# Mutating a minibinder against a ferredoxin-like protein

The target is a ferredoxin-like protein from Cyanobacteriota.

Target sequence: MSNITQPSNFPIIDQPSSSRCVRVCQNRTCKKQGAAKVFAAFTALPIPDVTVTASSCLGQCGNGPMVLVLPDMVWYSGVKPHEVSLLIENHLLGGQRVKQMLYYRFHPQK

Starting binder: SGMSEEEEMEQMMILMTYQSAMDDMEDEIEEMSPARLRYAIRILRIAYRLFRARLRGRFARRAYRIYRRVYRRLVAALRR

All structures and binding effects here are computed predictions, not measurements.

## Met12Tyr

Q: Binder Met12, in helix 1, packs against target Phe106. Would swapping the parent sequence for Met12Tyr improve predicted binding?

A: No, it's a lateral change, and the parent stays. Tyrosine keeps the packing and hydrogen-bonds to target Gln60, without apparent benefit.

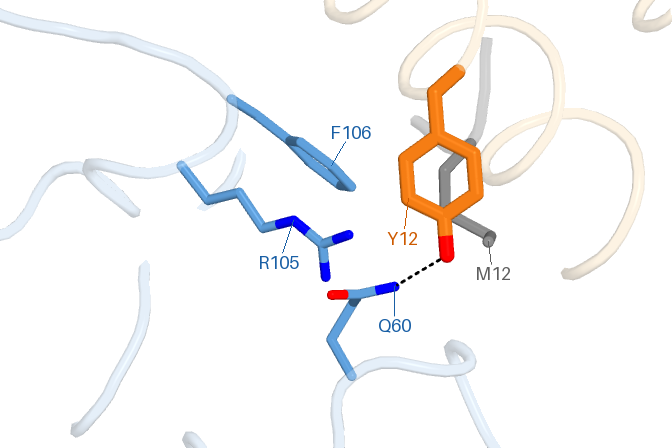
Met12Tyr near target Gln60, Arg105 and Phe106, with the old side chain gray, the new one orange and target residues blue. In every panel, a dashed line is a polar contact in that particular model; some don't hold up in repeat predictions, and the text doesn't count them.

## Ser20Ala + Asp24Leu

Q: In helix 1, binder Ser20 hydrogen-bonds to target Arg23, and binder Asp24 forms a salt bridge with it. What does Ser20Ala + Asp24Leu do to predicted affinity?

A: Raises it greatly, making this the parent sequence. The binder shifts, Ala20 only grazes the target, and Leu24 packs against target Cys21, Arg23 and Thr53. Covering these strand residues may be worth more than polar bonds that compete with water.

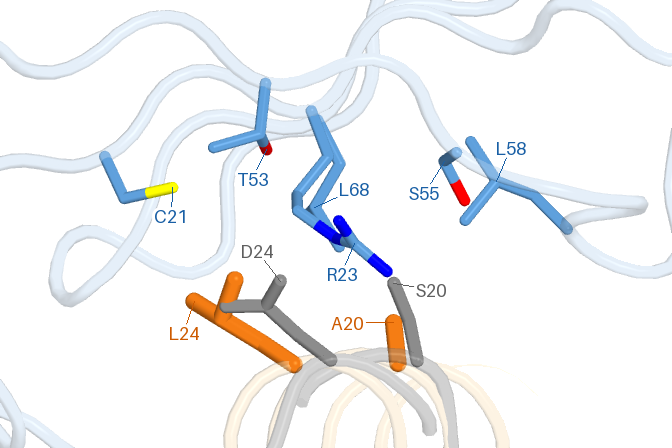
Ser20Ala + Asp24Leu near target Cys21, Arg23, Thr53 and Leu68.

## Phe51Tyr

Q: Binder Phe51, in helix 2, rests on target Phe10 and Met73. Would Phe51Tyr be a stronger or weaker candidate?

A: Stronger, the prediction suggests, and it becomes the parent. The binder moves, and tyrosine keeps only the Met73 contact. Elsewhere, binder Glu28 leaves the like-charged target Asp14, which might help.

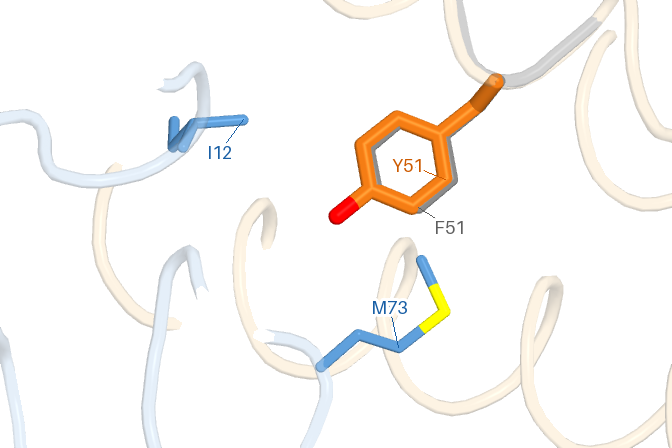
Phe51Tyr near target Ile12 and Met73, with the old binder laid onto the new pose.

## Thr17Gln + Ala21Ser

Q: In helix 1, binder Thr17 touches target Met73 and hydrogen-bonds to Trp75, while binder Ala21 meets target Ile12. True or false: with Thr17Gln + Ala21Ser, predicted binding falls below the parent's.

A: True, far below, with no reliable placement, so the parent stays. Glutamine may be too long, or serine too polar beside isoleucine.

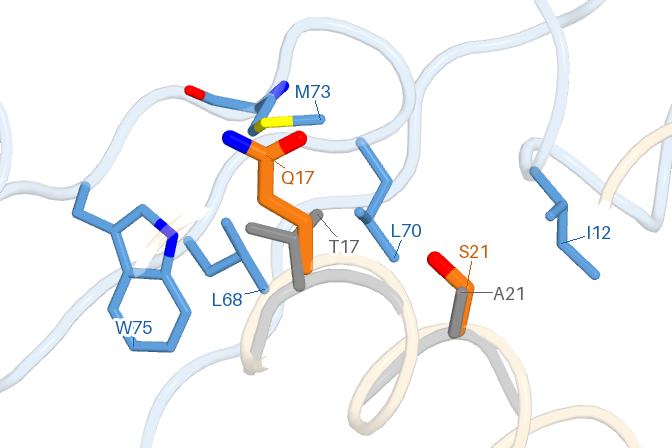
Thr17Gln + Ala21Ser laid onto the earlier pose, near target Ile12, Met73 and Trp75.

## Ala20Ser

Q: Binder Ala20 grazes target Arg23, Leu58 and Leu68. Should Ala20Ser be considered a predicted downgrade?

A: Yes, a downgrade, and it is dropped. Serine regains its hydrogen bonds to target Arg23, but the binder shifts. In this parent, those bonds may not repay the cost of shedding water.

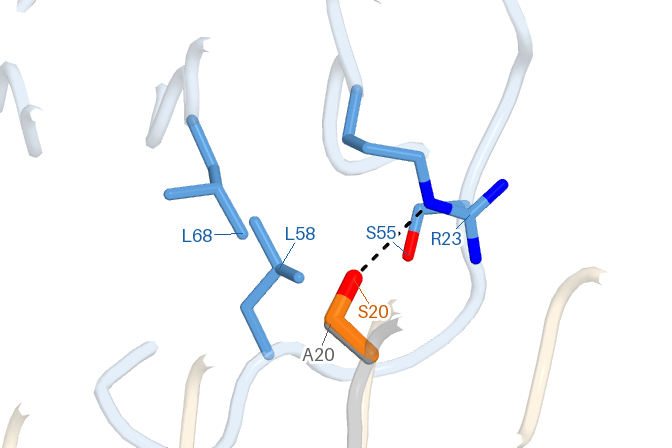
Ala20Ser near target Arg23, Ser55, Leu58 and Leu68.

## Leu24Asp + Tyr39Leu

Q: Binder Leu24 covers target Cys21, Arg23 and Thr53. Binder Tyr39, in helix 2, touches target Phe10 and hydrogen-bonds to Gln15. Would adopting Leu24Asp + Tyr39Leu improve predicted binding?

A: No, it's a major setback, and the parent stays. In a shifted pose, aspartate bonds to target Arg23 and Ser55 but sits near negative Asp14, while Leu39 has no lasting contact. Repulsion and lost packing could both contribute.

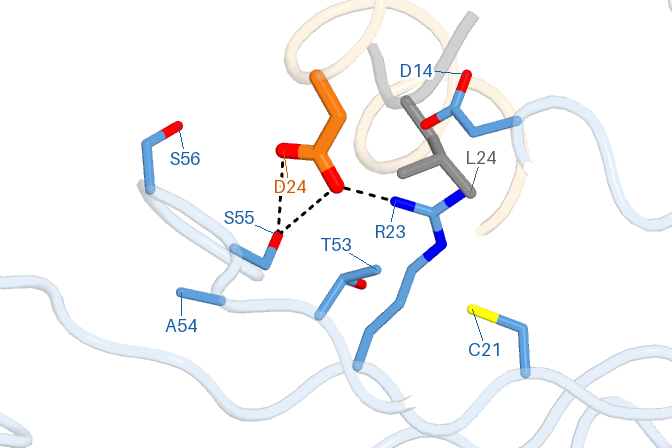
Leu24Asp near target Asp14, Cys21, Arg23 and Ser55.

## Met25Arg + Ala47Val

Q: Binder Met25, in helix 1, lies against target Phe10 and Ile12. Binder Ala47, in helix 2, also meets that isoleucine. What does Met25Arg + Ala47Val do to predicted affinity?

A: Lowers it, so neither mutation is kept. Both positions disengage, the binder moves, and its Leu24 loses its packing. Added charge or bulk probably suits this hydrophobic loop poorly.

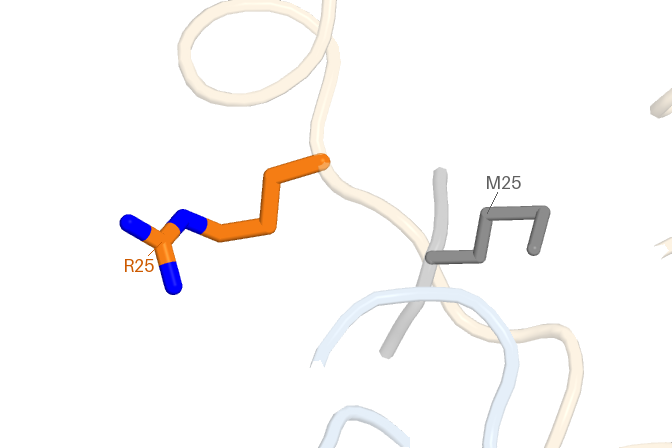
Met25Arg, with the old binder laid onto the new pose and no target residue close enough to draw.

## Ala20Thr

Q: Binder Ala20 sits lightly against target Arg23, Leu58 and Leu68. Would Ala20Thr be a stronger or weaker candidate?

A: Much weaker in the prediction, and it is discarded. No trustworthy pose emerges. Threonine's branched side chain likely crowds a spot that accommodates alanine or serine.

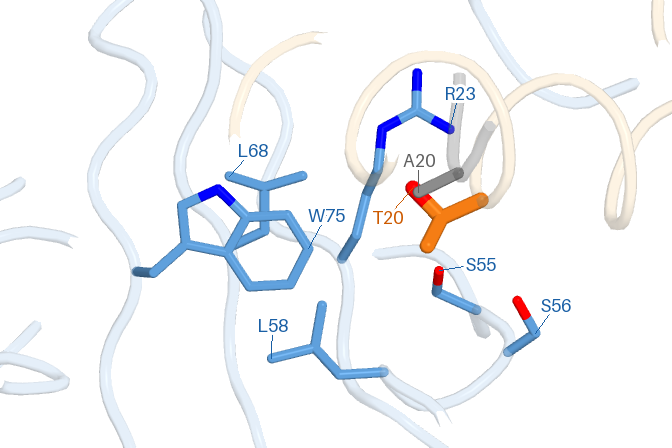
Ala20Thr near target Arg23, Leu58, Leu68 and Trp75.

## Met13Gln + Thr17Ile

Q: Binder Met13, in helix 1, packs against target Met73, Trp75 and Phe106, and binder Thr17 hydrogen-bonds to that tryptophan. True or false: with Met13Gln + Thr17Ile, predicted binding falls below the parent's.

A: True, by a wide margin, so the parent stays. The binder cannot be placed with confidence. Glutamine brings polarity to a hydrophobic patch and isoleucine lacks threonine's hydroxyl, so either could be responsible.

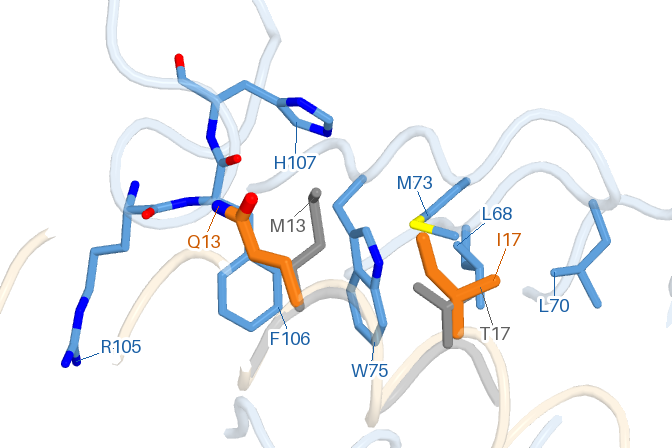
Met13Gln + Thr17Ile laid onto the earlier pose, near target Met73, Trp75 and Phe106.

## Met13Gln + Tyr39Ile

Q: Binder Met13 contacts target Met73, Trp75 and Phe106, while binder Tyr39 contacts target Phe10 and Gln15. Is Met13Gln + Tyr39Ile a predicted downgrade?

A: Yes, a severe one, again without a dependable pose, and it is dropped. Two such results cast suspicion on Met13Gln, though neither isolates it.

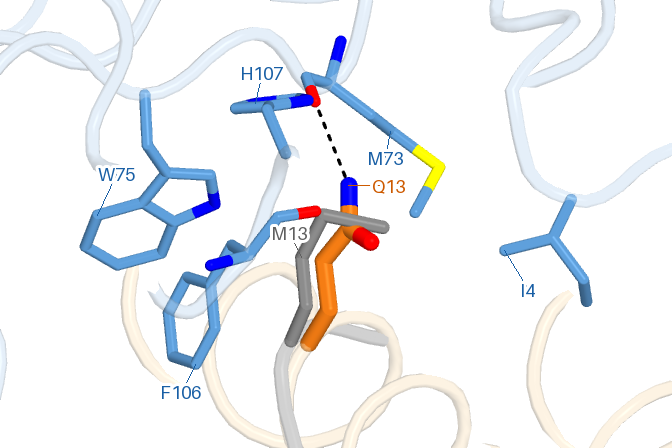
Met13Gln near target Met73, Trp75 and Phe106.

## Leu24Gln + Ile43Met

Q: Binder Leu24 packs on target Cys21, Arg23 and Thr53. Binder Ile43, in helix 2, skims target Phe10, Ile12 and Ile13. Would switching to Leu24Gln + Ile43Met improve predicted binding?

A: No, it's a large setback, and the parent stays. Methionine packs against target Phe10 and Ile13, but glutamine loses Thr53. Together with the aspartate variants, this hints that binder position 24 prefers a nonpolar residue.

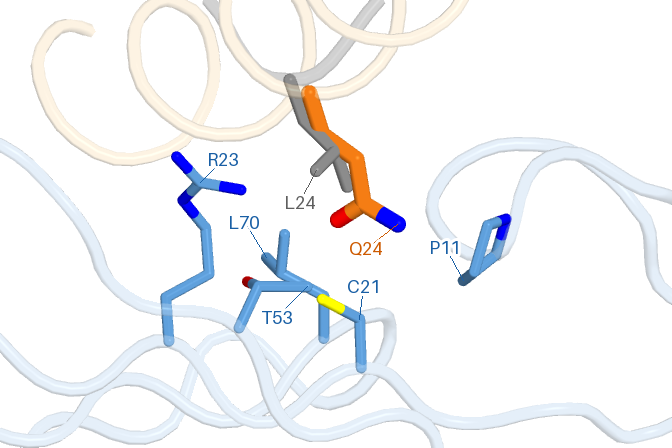
Leu24Gln near target Cys21, Arg23 and Thr53.

## Glu28Leu

Q: Binder Glu28, in helix 1, hardly reaches target Phe10. What does Glu28Leu do to predicted affinity?

A: Nothing meaningful, so the parent stays. The pose shifts and leucine only brushes target Ile13, suggesting a peripheral position.

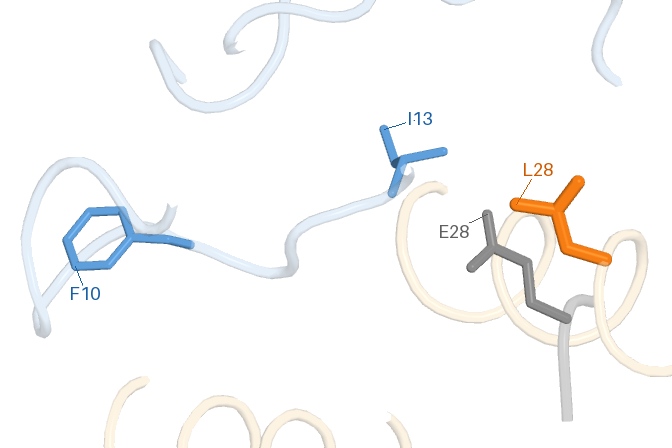
Glu28Leu near target Phe10 and Ile13.

## Met9Phe + Asp23Ala

Q: In helix 1, binder Met9 leans on target Arg105 and Phe106, and binder Asp23 grazes target Arg23. Would Met9Phe + Asp23Ala be a stronger or weaker candidate?

A: Far weaker, by prediction, with no credible pose, and it is set aside. A rigid ring may fit worse than flexible methionine, or losing the negative charge near arginine may matter.

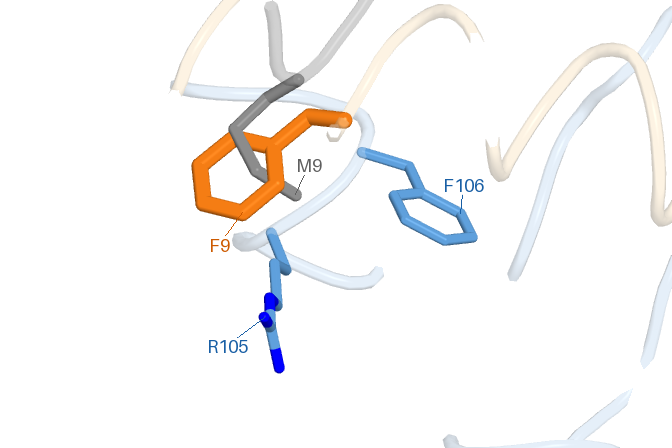
Met9Phe near target Arg105 and Phe106.

## Ala20Ser + Leu50Arg

Q: Binder Ala20 grazes target Arg23, Leu58 and Leu68, and binder Leu50, in helix 2, packs against target Ile13. True or false: with Ala20Ser + Leu50Arg, predicted binding falls below the parent's.

A: False; it is predicted to bind better and becomes the parent. Serine hydrogen-bonds to target Arg23. Arginine keeps the Ile13 packing and hydrogen-bonds to the backbone of target Asp14, while binder Ile43 settles onto target Phe10. Since Ala20Ser alone was unfavorable, the gain probably comes from arginine or the combination.

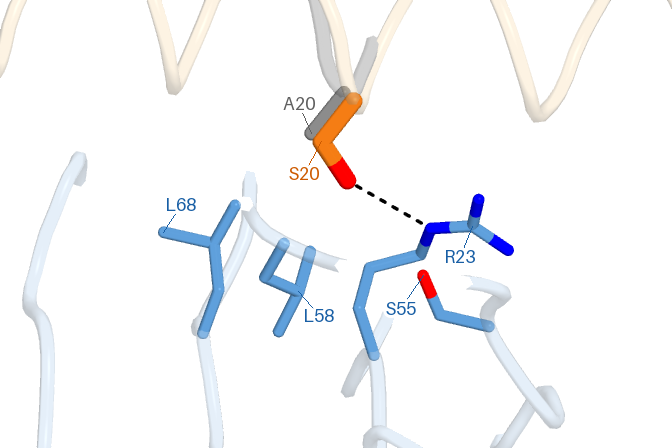
Ala20Ser near target Arg23, Ser55, Leu58 and Leu68.

## Met9Leu + Thr17Val

Q: Binder Met9 touches target Arg105 and Phe106. Binder Thr17 touches target Leu68 and Met73 and hydrogen-bonds to Trp75. Should Met9Leu + Thr17Val count as a predicted downgrade?

A: Yes, a steep one, with no reliable placement, so the parent stays. Valine matches threonine's shape without its hydroxyl, pointing to the lost hydrogen bond, although Met9Leu could also be responsible.

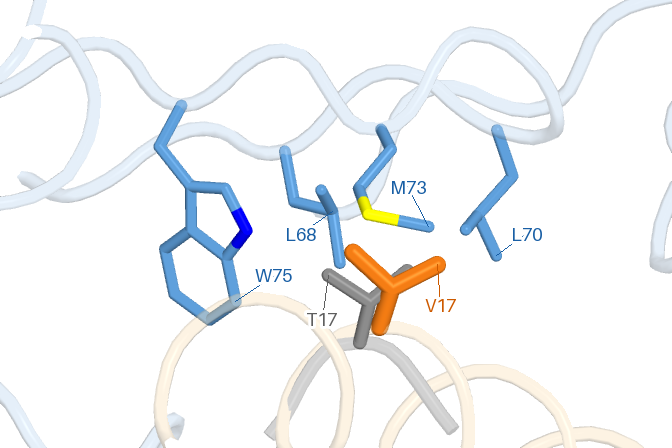
Met9Leu + Thr17Val is represented by Thr17Val, laid onto the earlier pose near target Leu68, Met73 and Trp75.

## Tyr39His + Ile43Val

Q: Binder Tyr39 rests on target Pro7 and Phe10, and binder Ile43 also meets Phe10. Would adopting Tyr39His + Ile43Val improve predicted binding?

A: No, it's a lateral change, and the parent stays. Histidine only brushes target Ser8, while valine retains Phe10. Other binder residues also cover that ring, perhaps cushioning the loss.

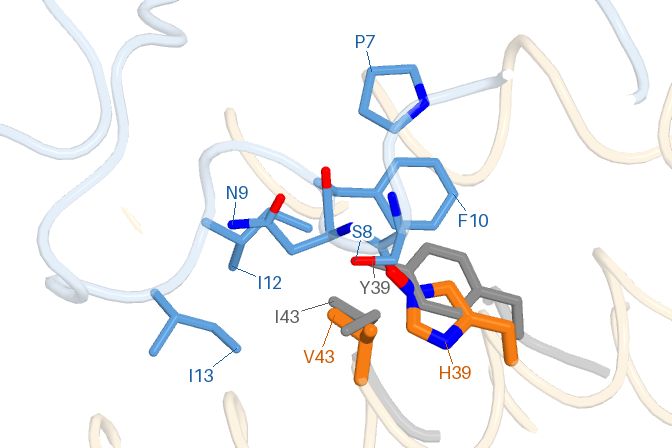
Tyr39His + Ile43Val near target Pro7, Ser8 and Phe10.

## What this target wants

The best design carries Asp24Leu + Leu50Arg + Phe51Tyr, with Ser20 restored. It has a confidently modelled interface and is predicted to bind far better than the start.

Final binder: SGMSEEEEMEQMMILMTYQSAMDLMEDEIEEMSPARLRYAIRILRIAYRRYRARLRGRFARRAYRIYRRVYRRLVAALRR

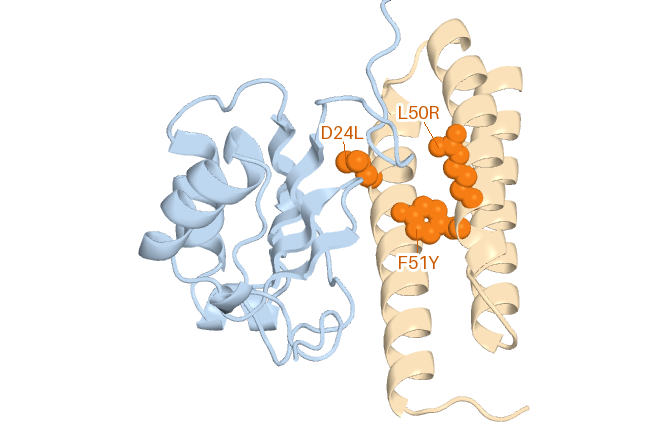
The final complex, with the target pale blue, the binder pale orange and side chains that differ from the start as orange spheres.

On binder helix 1, the predictions favor methionines at 9 and 13 against the target patch around Trp75 and Phe106, and threonine at 17 to bond with Trp75, though these were only mutated in pairs. Position 20 should stay small: alanine, or serine when paired with Arg50. Position 24 favors leucine over target Cys21, Arg23 and Thr53.

Nonpolar binder residues such as Ala21, Met25 and Ile43 suit the target's Phe10 to Ile13 loop. On helix 2, the predictions favor Arg50 reaching the backbone of target Asp14 and Tyr51 against target Met73.

They argue against branching at binder position 20 and, less certainly, against polar replacements at 13, 24 and 25. An added hydrogen bond or salt bridge does not by itself promise stronger predicted binding.